A minibinder against a Chryseobacterium DUF6705 family protein

The binder covers a largely hydrophobic stretch of the target's beta strands, along with an exposed strand edge and the neighboring loops and short helices. The target is a DUF6705 family protein from Chryseobacterium, possibly a single domain of it, and the binder has 89 residues. All structures here are computer models, so every effect on binding is a prediction, not a measurement.

Target sequence: MKNLFLIIVTLLSFSCKAQEYPLNTDPSEIPNNAYLKDMNNELDKYVGLWKGSWDGKTLYLQFKKIKHYLSVPGGTHSYYSDLIFGER

Starting binder: DEEEEEVEITVEPEGGASGAARAFIKAYMANLALYRRGRASKRNVRAAYRRAKASIAELIPDPDQARIVKHQLRLWLRRMGLIDEDDDQ

A model of the two together, with the target as the first chain:
């Protein structure tokens, strides 16, 4: 009885973690409030200062990695994701 | 109703970049340029999004990396209120 209780408590402790999925997972296939996490730092190559040329104009964008961004699409599905965001 | 517009942007990072990074930045800047021109109609954004997805598939041979880049573009467009879940084709 005590050993079974310890096993159950241990399993419940593991279950307290948010469900994390690799960044390449289709968001339509994950449960609500799951986290698409950049586990392998695959977004890091996009971070930094970028220079673009457009119609003879120069545009600078500073890209940053944002962790655990809440994505709230229309409807009833929400999830978290790491995100590259650039704006100035 | 034939108002598809493609914005051509040349992007160079300071110090170089991979093809995946270039594809993502090009797609991002194309949609931003449409938004700044006041031409961020749903039709124009969908057309730009469709072309961006095609460019990502062409320039990024690794399918996992291509999925990540496409998802990042979708997150940005959704955050800006420019697409919704039904536009994920």
């Amino acid at each position: 009885m005590k050993n079974l209780f310890l096993i159950i408590v241990t399993l419940l402790s593991f279950s307290c973690k948010a469900q994390e999925y690799p960044l390449n997972t289709d968001p339509s296939e994950i449960p609500n409030n799951a986290y698409l996490k950049d586990m392998n730092n695959e977004l890091d190559k996009y971070v930094g200062l970028w220079k673009g040329s457009w119609d003879g104009k120069t545009l600078y964008l500073q890209f940053k990695k944002i962790k655990h961004y809440l994505s709230v699409p229309g409807g009833t599905h929400s999830y978290y994701s790491d995100l590259i965001f650039g704006e100035r | 109703d034939e108002e598809e517009e493609e914005v051509e942007i040349t992007v160079e990072p300071e110090g170089g970049a991979s093809g995946a990074a270039r594809a993502f930045i090009k797609a991002y800047m194309a949609n931003l340029a449409l938004y700044r021109r006041g031409r961020a109609s749903k039709r124009n954004v969908r057309a730009a999004y469709r072309r961006a997805k095609a460019s990502i598939a062409e320039l990024i041979p690794d399918p996992d990396q291509a999925r990540i880049v496409k998802h990042q573009l979708r997150l940005w467009l959704r955050r800006m209120g420019l697409i919704d879940e039904d536009d994920d084709q």

Binder residues 10 to 12 pair with the target's strand at Lys51 and Ser53. The binder's first helix lies across target Tyr46, Trp50, Leu61 and Phe63, while its third helix reaches from target Asn24 to Phe85. Each mutant alters the binder and is compared with the reference, the best design so far, which is initially the starting binder.

The first mutant, Ile25Glu/Met29Tyr, comes out far behind in the prediction. In the reference, Ile25 rests against target Trp50 and Phe63, and Met29 against Gly52 and Leu61. The mutant cannot be placed reliably. Burying a charge among aromatic rings is probably costly, and a rigid tyrosine may not fit where methionine bends, but either could be responsible.

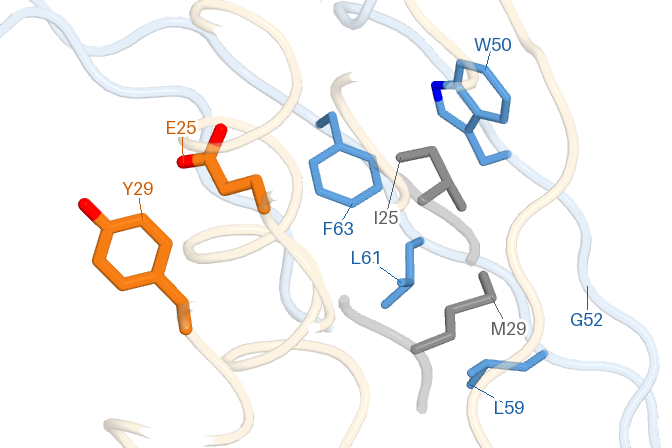
Ile25Glu/Met29Tyr laid onto the reference pose near target Trp50, Leu61 and Phe63, with old side chains gray, new ones orange and target residues blue. These views use one predicted model apiece and draw its polar contacts as dashes; the text follows the consensus of the predictions, so the two can differ.

Arg67Leu/Arg78Ser comes out about level with the reference and is not kept. Arg67 only grazes target Asn24, whereas leucine settles against Asn24 and Asp26. Serine gives up Arg78's contact with target Pro73. The gain and loss may cancel, or both may be minor.

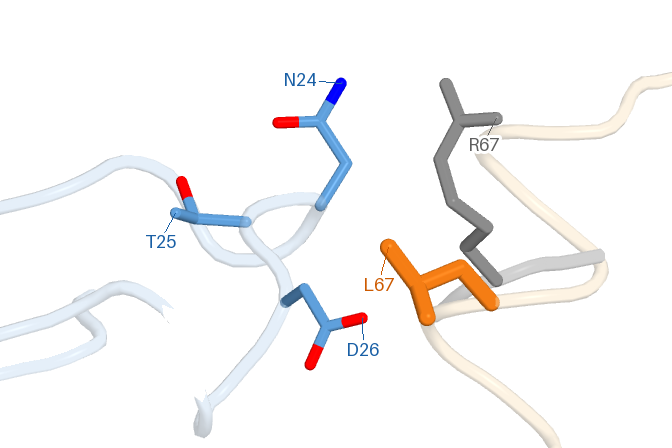
Arg67Leu beside target Asn24, Thr25 and Asp26.

With Ala33Met/Arg79His the prediction hardly moves, and the reference stands. Methionine touches target Trp54 as alanine does, so there seems to be spare room here. Histidine preserves Arg79's contacts with target Tyr69 and Phe85 and adds a hydrogen bond to Tyr69, without evident benefit.

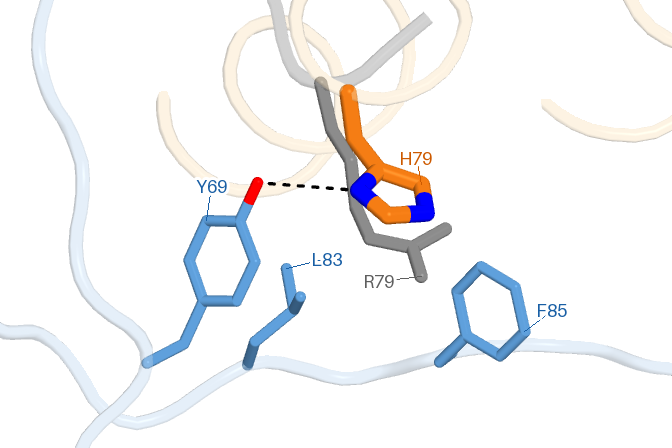
Arg79His with target Tyr69, Leu83 and Phe85.

Ala20Gln/Tyr28Phe also finishes roughly even and is set aside. Either residue at position 20 just brushes target Lys45 and Tyr46. Phe28 still lies against target Leu61 and Phe63 but lacks the hydroxyl that bonds to the Gly86 backbone. That bond looks dispensable here, although a new salt bridge from binder Arg67 to target Asp26 may compensate.

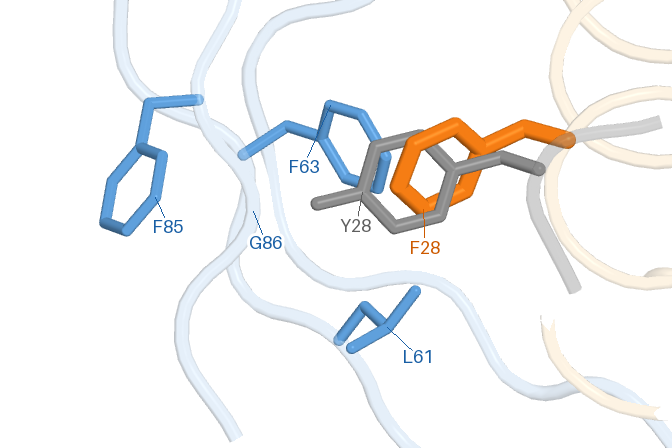
Tyr28Phe among target Leu61, Phe63, Phe85 and Gly86.

Ile25Leu/Gln72His falls far behind in the prediction, with no dependable binding arrangement. In the reference, Gln72 touches target Leu43 and hydrogen bonds to the backbone of Asp82 and Ile84. A histidine ring probably cannot reproduce the geometry of that amide. Leucine's different branching could also sit poorly against target Trp50 and Phe63.

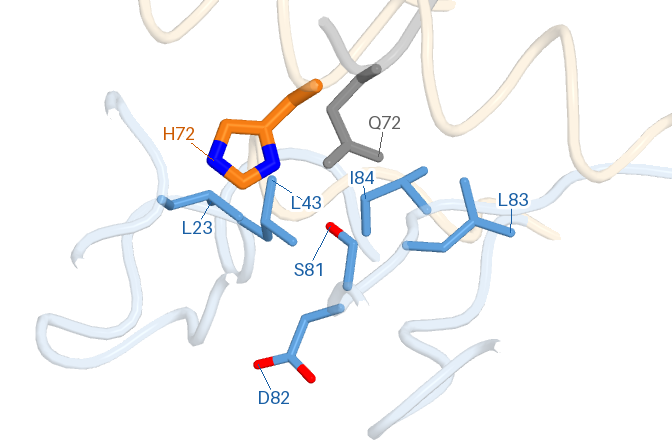
Gln72His laid onto the reference pose near target Leu43, Asp82 and Ile84.

Ile9Val/Pro13Ala comes out ahead in the prediction and becomes the reference. The smaller residues keep the same partners, target Trp54 for position 9 and Trp50 for position 13. Elsewhere, binder Leu32 and Arg36 now reach target Leu59, and Arg37 forms a salt bridge with Asp55. Removing proline's constraint may let the strand and helix settle better, though neither mutation is tested alone.

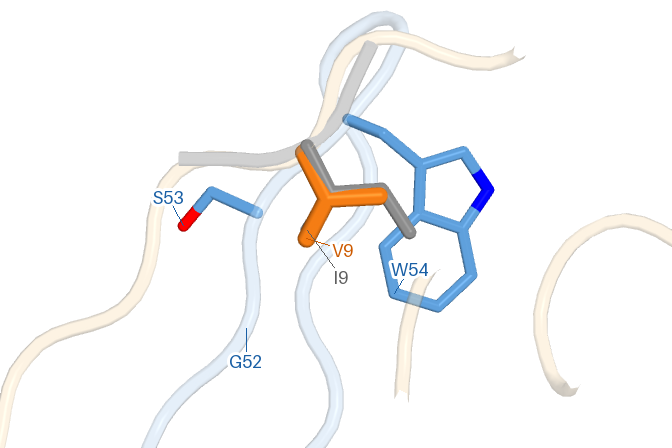
Ile9Val next to target Gly52, Ser53 and Trp54.

Tyr28Phe/Met29Phe lands far behind the new reference, and its predicted placement is uncertain. Met29 in the reference fits among target Trp50, Lys51, Gly52, Leu61 and Phe63. Since Tyr28Phe is tolerated in the earlier mutant, suspicion falls on Met29Phe, whose ring may be too broad for that space.

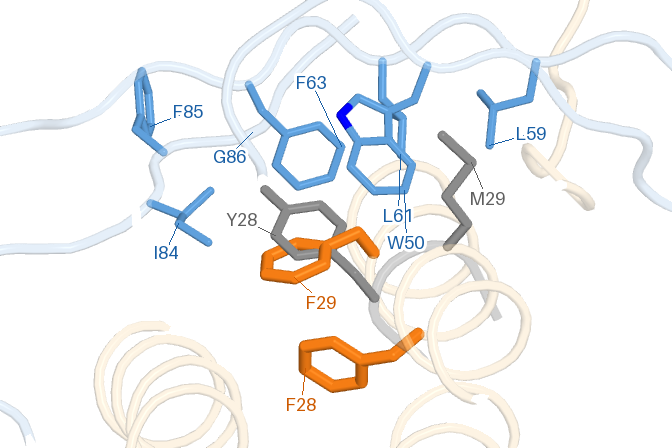
Tyr28Phe/Met29Phe near target Trp50, Leu61, Phe63 and Gly86.

For Val11Met/Arg78Gly, the prediction is behind the reference. Methionine keeps valine's contact with target Trp50, but glycine loses Arg78's hydrogen bond to Ser71 and its contact with Pro73. Binder Leu32 and Arg36 also leave target Leu59, and Met29 leaves Lys51. Because serine is tolerated at 78, the cost may lie in glycine loosening the helix or in losing a valine well suited to a strand.

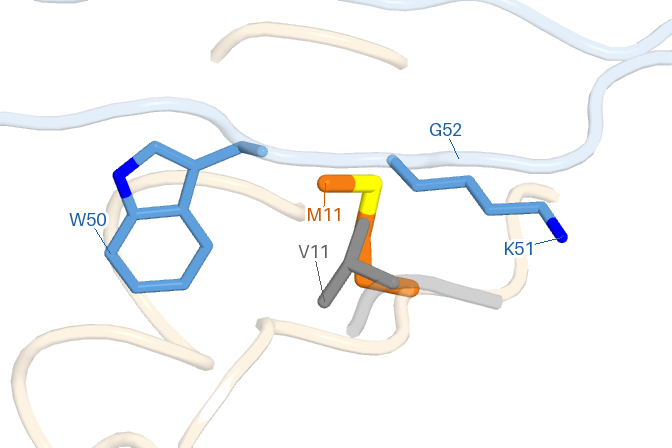
Val11Met alongside target Trp50, Lys51 and Gly52.

Glu12Tyr/Arg79Asn likewise comes out behind. Tyr12 retains the backbone hydrogen bond to target Lys51 and adds side-chain contact with it. Asn79 hydrogen bonds to target Tyr69 but no longer reaches Phe85, which both arginine and histidine cover. That shortfall may matter, as may binder Arg36 leaving target Leu59, despite a new bond from binder Glu85 to the target's Thr76 backbone.

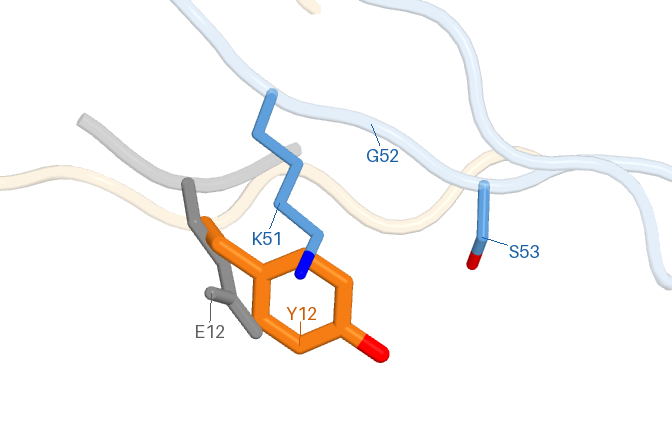
Glu12Tyr by target Lys51, Gly52 and Ser53.

Ile25Ala/Arg37Glu moves ahead in the prediction, and both mutations are carried forward. Alanine still touches target Trp50 and Phe63. Position 37 trades its salt bridge with target Asp55 for one with Lys57, and gains a hydrogen bond to Trp54. Binder Glu14 now pairs with the backbone of target Leu49, and Ala20 meets Tyr46, while a few contacts elsewhere lapse. A smaller residue at 25 may let the helix reseat, but the credit cannot be divided between the mutations.

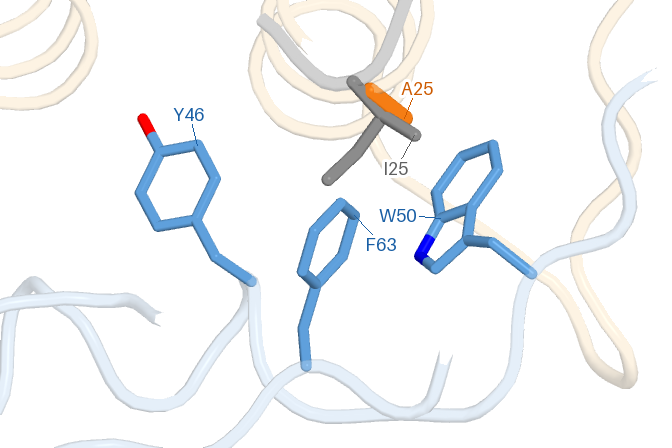
Ile25Ala facing target Tyr46, Trp50 and Phe63.

Glu12Ser/Met29Lys drops far behind, and the model finds no convincing way to dock it. The reference's Glu12 binds target Lys51 through backbone atoms, which serine also has. Lysine at 29 is the likelier problem, since it would bring a charge to the nonpolar site between target Trp50 and Leu61.

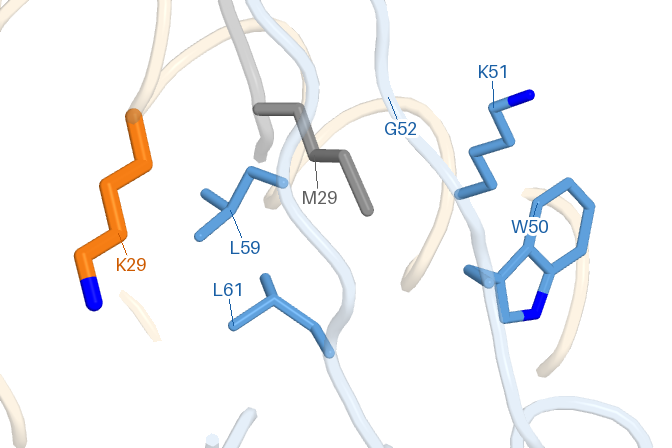
Met29Lys laid onto the reference pose near target Trp50, Gly52 and Leu61.

Glu12Met/Ala33Ile leaves the prediction essentially unchanged and is not adopted. Met12 keeps the backbone bond to target Lys51, and Ile33 takes over alanine's contact with Trp54. Binder Ala21 regains target Trp50, while Glu37 fits less closely against Lys57. Both mutated positions appear to accept larger nonpolar side chains without profiting from them.

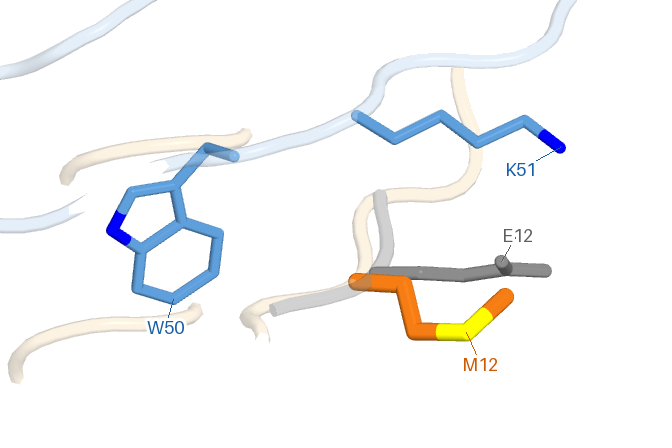
Glu12Met near target Trp50 and Lys51.

Glu37Arg/Val69Ser comes out far behind, with no trustworthy model of the complex. Arginine removes the acid that pairs with target Lys57, and serine replaces a nonpolar contact with target Tyr46. Earlier references dock well with Arg37, which points toward Val69Ser, although arginine may suit the present reference less well.

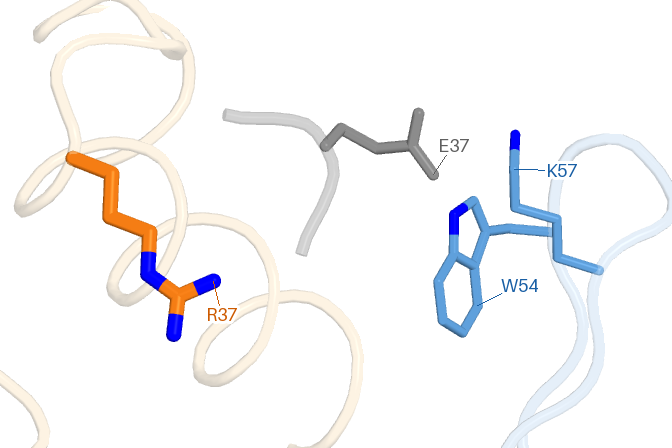
Glu37Arg laid onto the reference pose beside target Trp54 and Lys57.

Thr10Glu/Trp76Gln comes out ahead in the prediction and takes over as the reference. Glu10 makes the same backbone hydrogen bond to target Ser53 as threonine. Gln76 has no consistent partner, whereas tryptophan leans on target Phe85. The contacts do not explain the gain, but they suggest that a large aromatic at 76 is unnecessary.

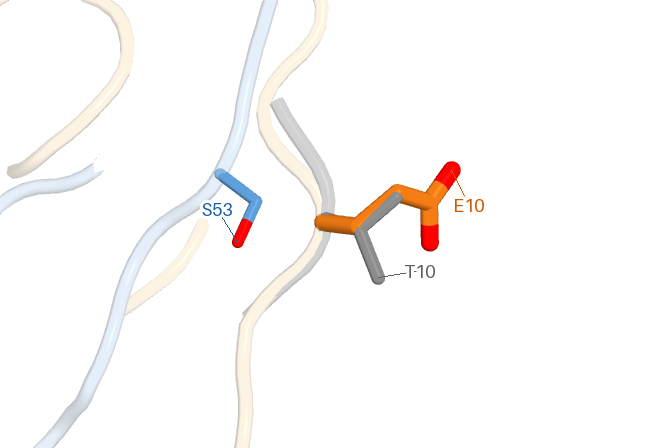
Thr10Glu opposite target Ser53.

The prediction puts Glu14Lys/Tyr28Leu far behind. Lys14 loses the backbone pairing with target Leu49 and scarcely contacts it. Leu28 still meets target Leu61 and Phe63 but not Gly86. Binder Glu85 also loses its bond to the target's His77 backbone, while Arg36 gains Trp54. Given that phenylalanine can be tolerated at 28, the missing ring or the frayed strand pairing seems more important than the missing hydroxyl.

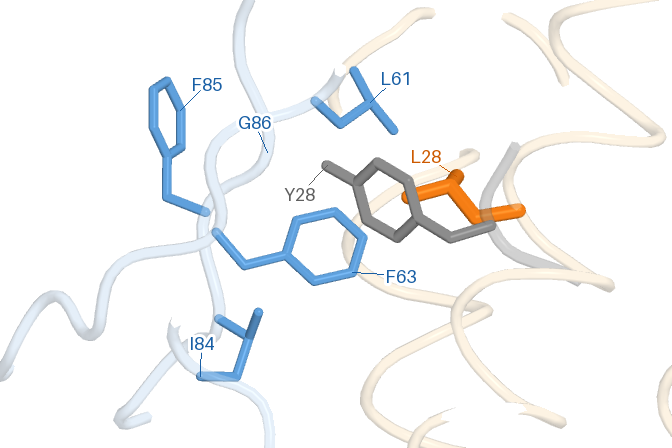
Tyr28Leu among target Leu61, Phe63, Ile84 and Gly86.

Glu14His/Glu37Gln comes out behind in the prediction. His14 preserves both the backbone bond and the contact with target Leu49. Gln37, however, loses the salt bridge to target Lys57 and the hydrogen bond to Trp54, and only skims those residues. Since glutamine is nearly the size of glutamate, the lost charge is the likeliest cause, though position 14 loses a charge too.

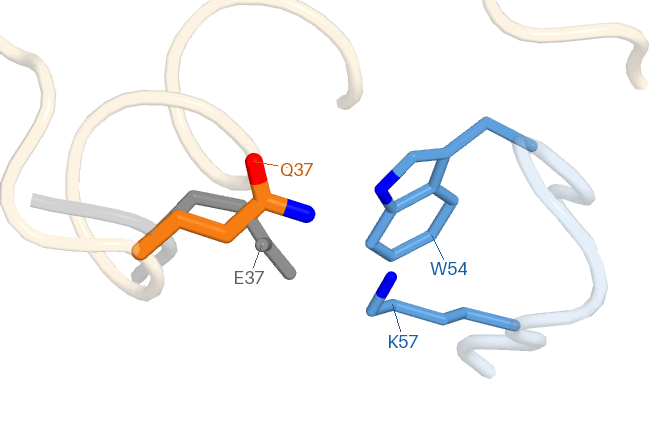
Glu37Gln with target Trp54 and Lys57.

The best design overall is the Thr10Glu/Trp76Gln mutant, which carries Ile9Val/Thr10Glu/Pro13Ala/Ile25Ala/Arg37Glu/Trp76Gln relative to the start. It comes out far ahead of the starting binder in the prediction, and its interface is modeled with confidence.

Final binder: DEEEEEVEVEVEAEGGASGAARAFAKAYMANLALYREGRASKRNVRAAYRRAKASIAELIPDPDQARIVKHQLRLQLRRMGLIDEDDDQ

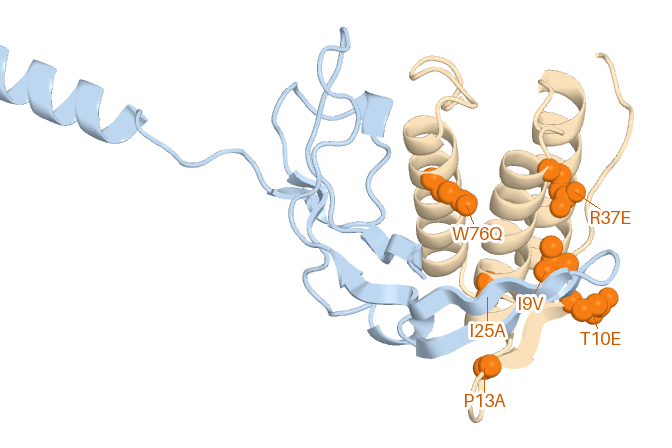
The whole final complex, with the target pale blue, the binder pale orange and side chains that differ from the start as orange spheres.

The predictions favor a binder whose strand pairs through positions 10, 12 and 14 with target Ser53, Lys51 and Leu49, flanked by compact nonpolar residues at 9, 11 and 13. Over the target's hydrophobic patch, they favor Phe24, a small residue at 25, an aromatic ring at 28 and a flexible, uncharged methionine at 29, with an acid at 37 facing target Lys57. On the third helix, the favored designs keep nonpolar Val69 against target Tyr46, the Gln72 amide against the backbone of target Asp82 and Ile84, and a side chain at 79 long enough to reach target Phe85. Binder positions 33, 67 and 76 look more forgiving.

The predictions argue against charge at 25 or 29, rings at 29 or 72, lysine at 14, leucine at 28 and serine at 69. Because the mutations come in pairs, these are inferences about individual positions. Together they suggest that this target wants a close nonpolar fit and well-aligned polar groups more than extra bulk.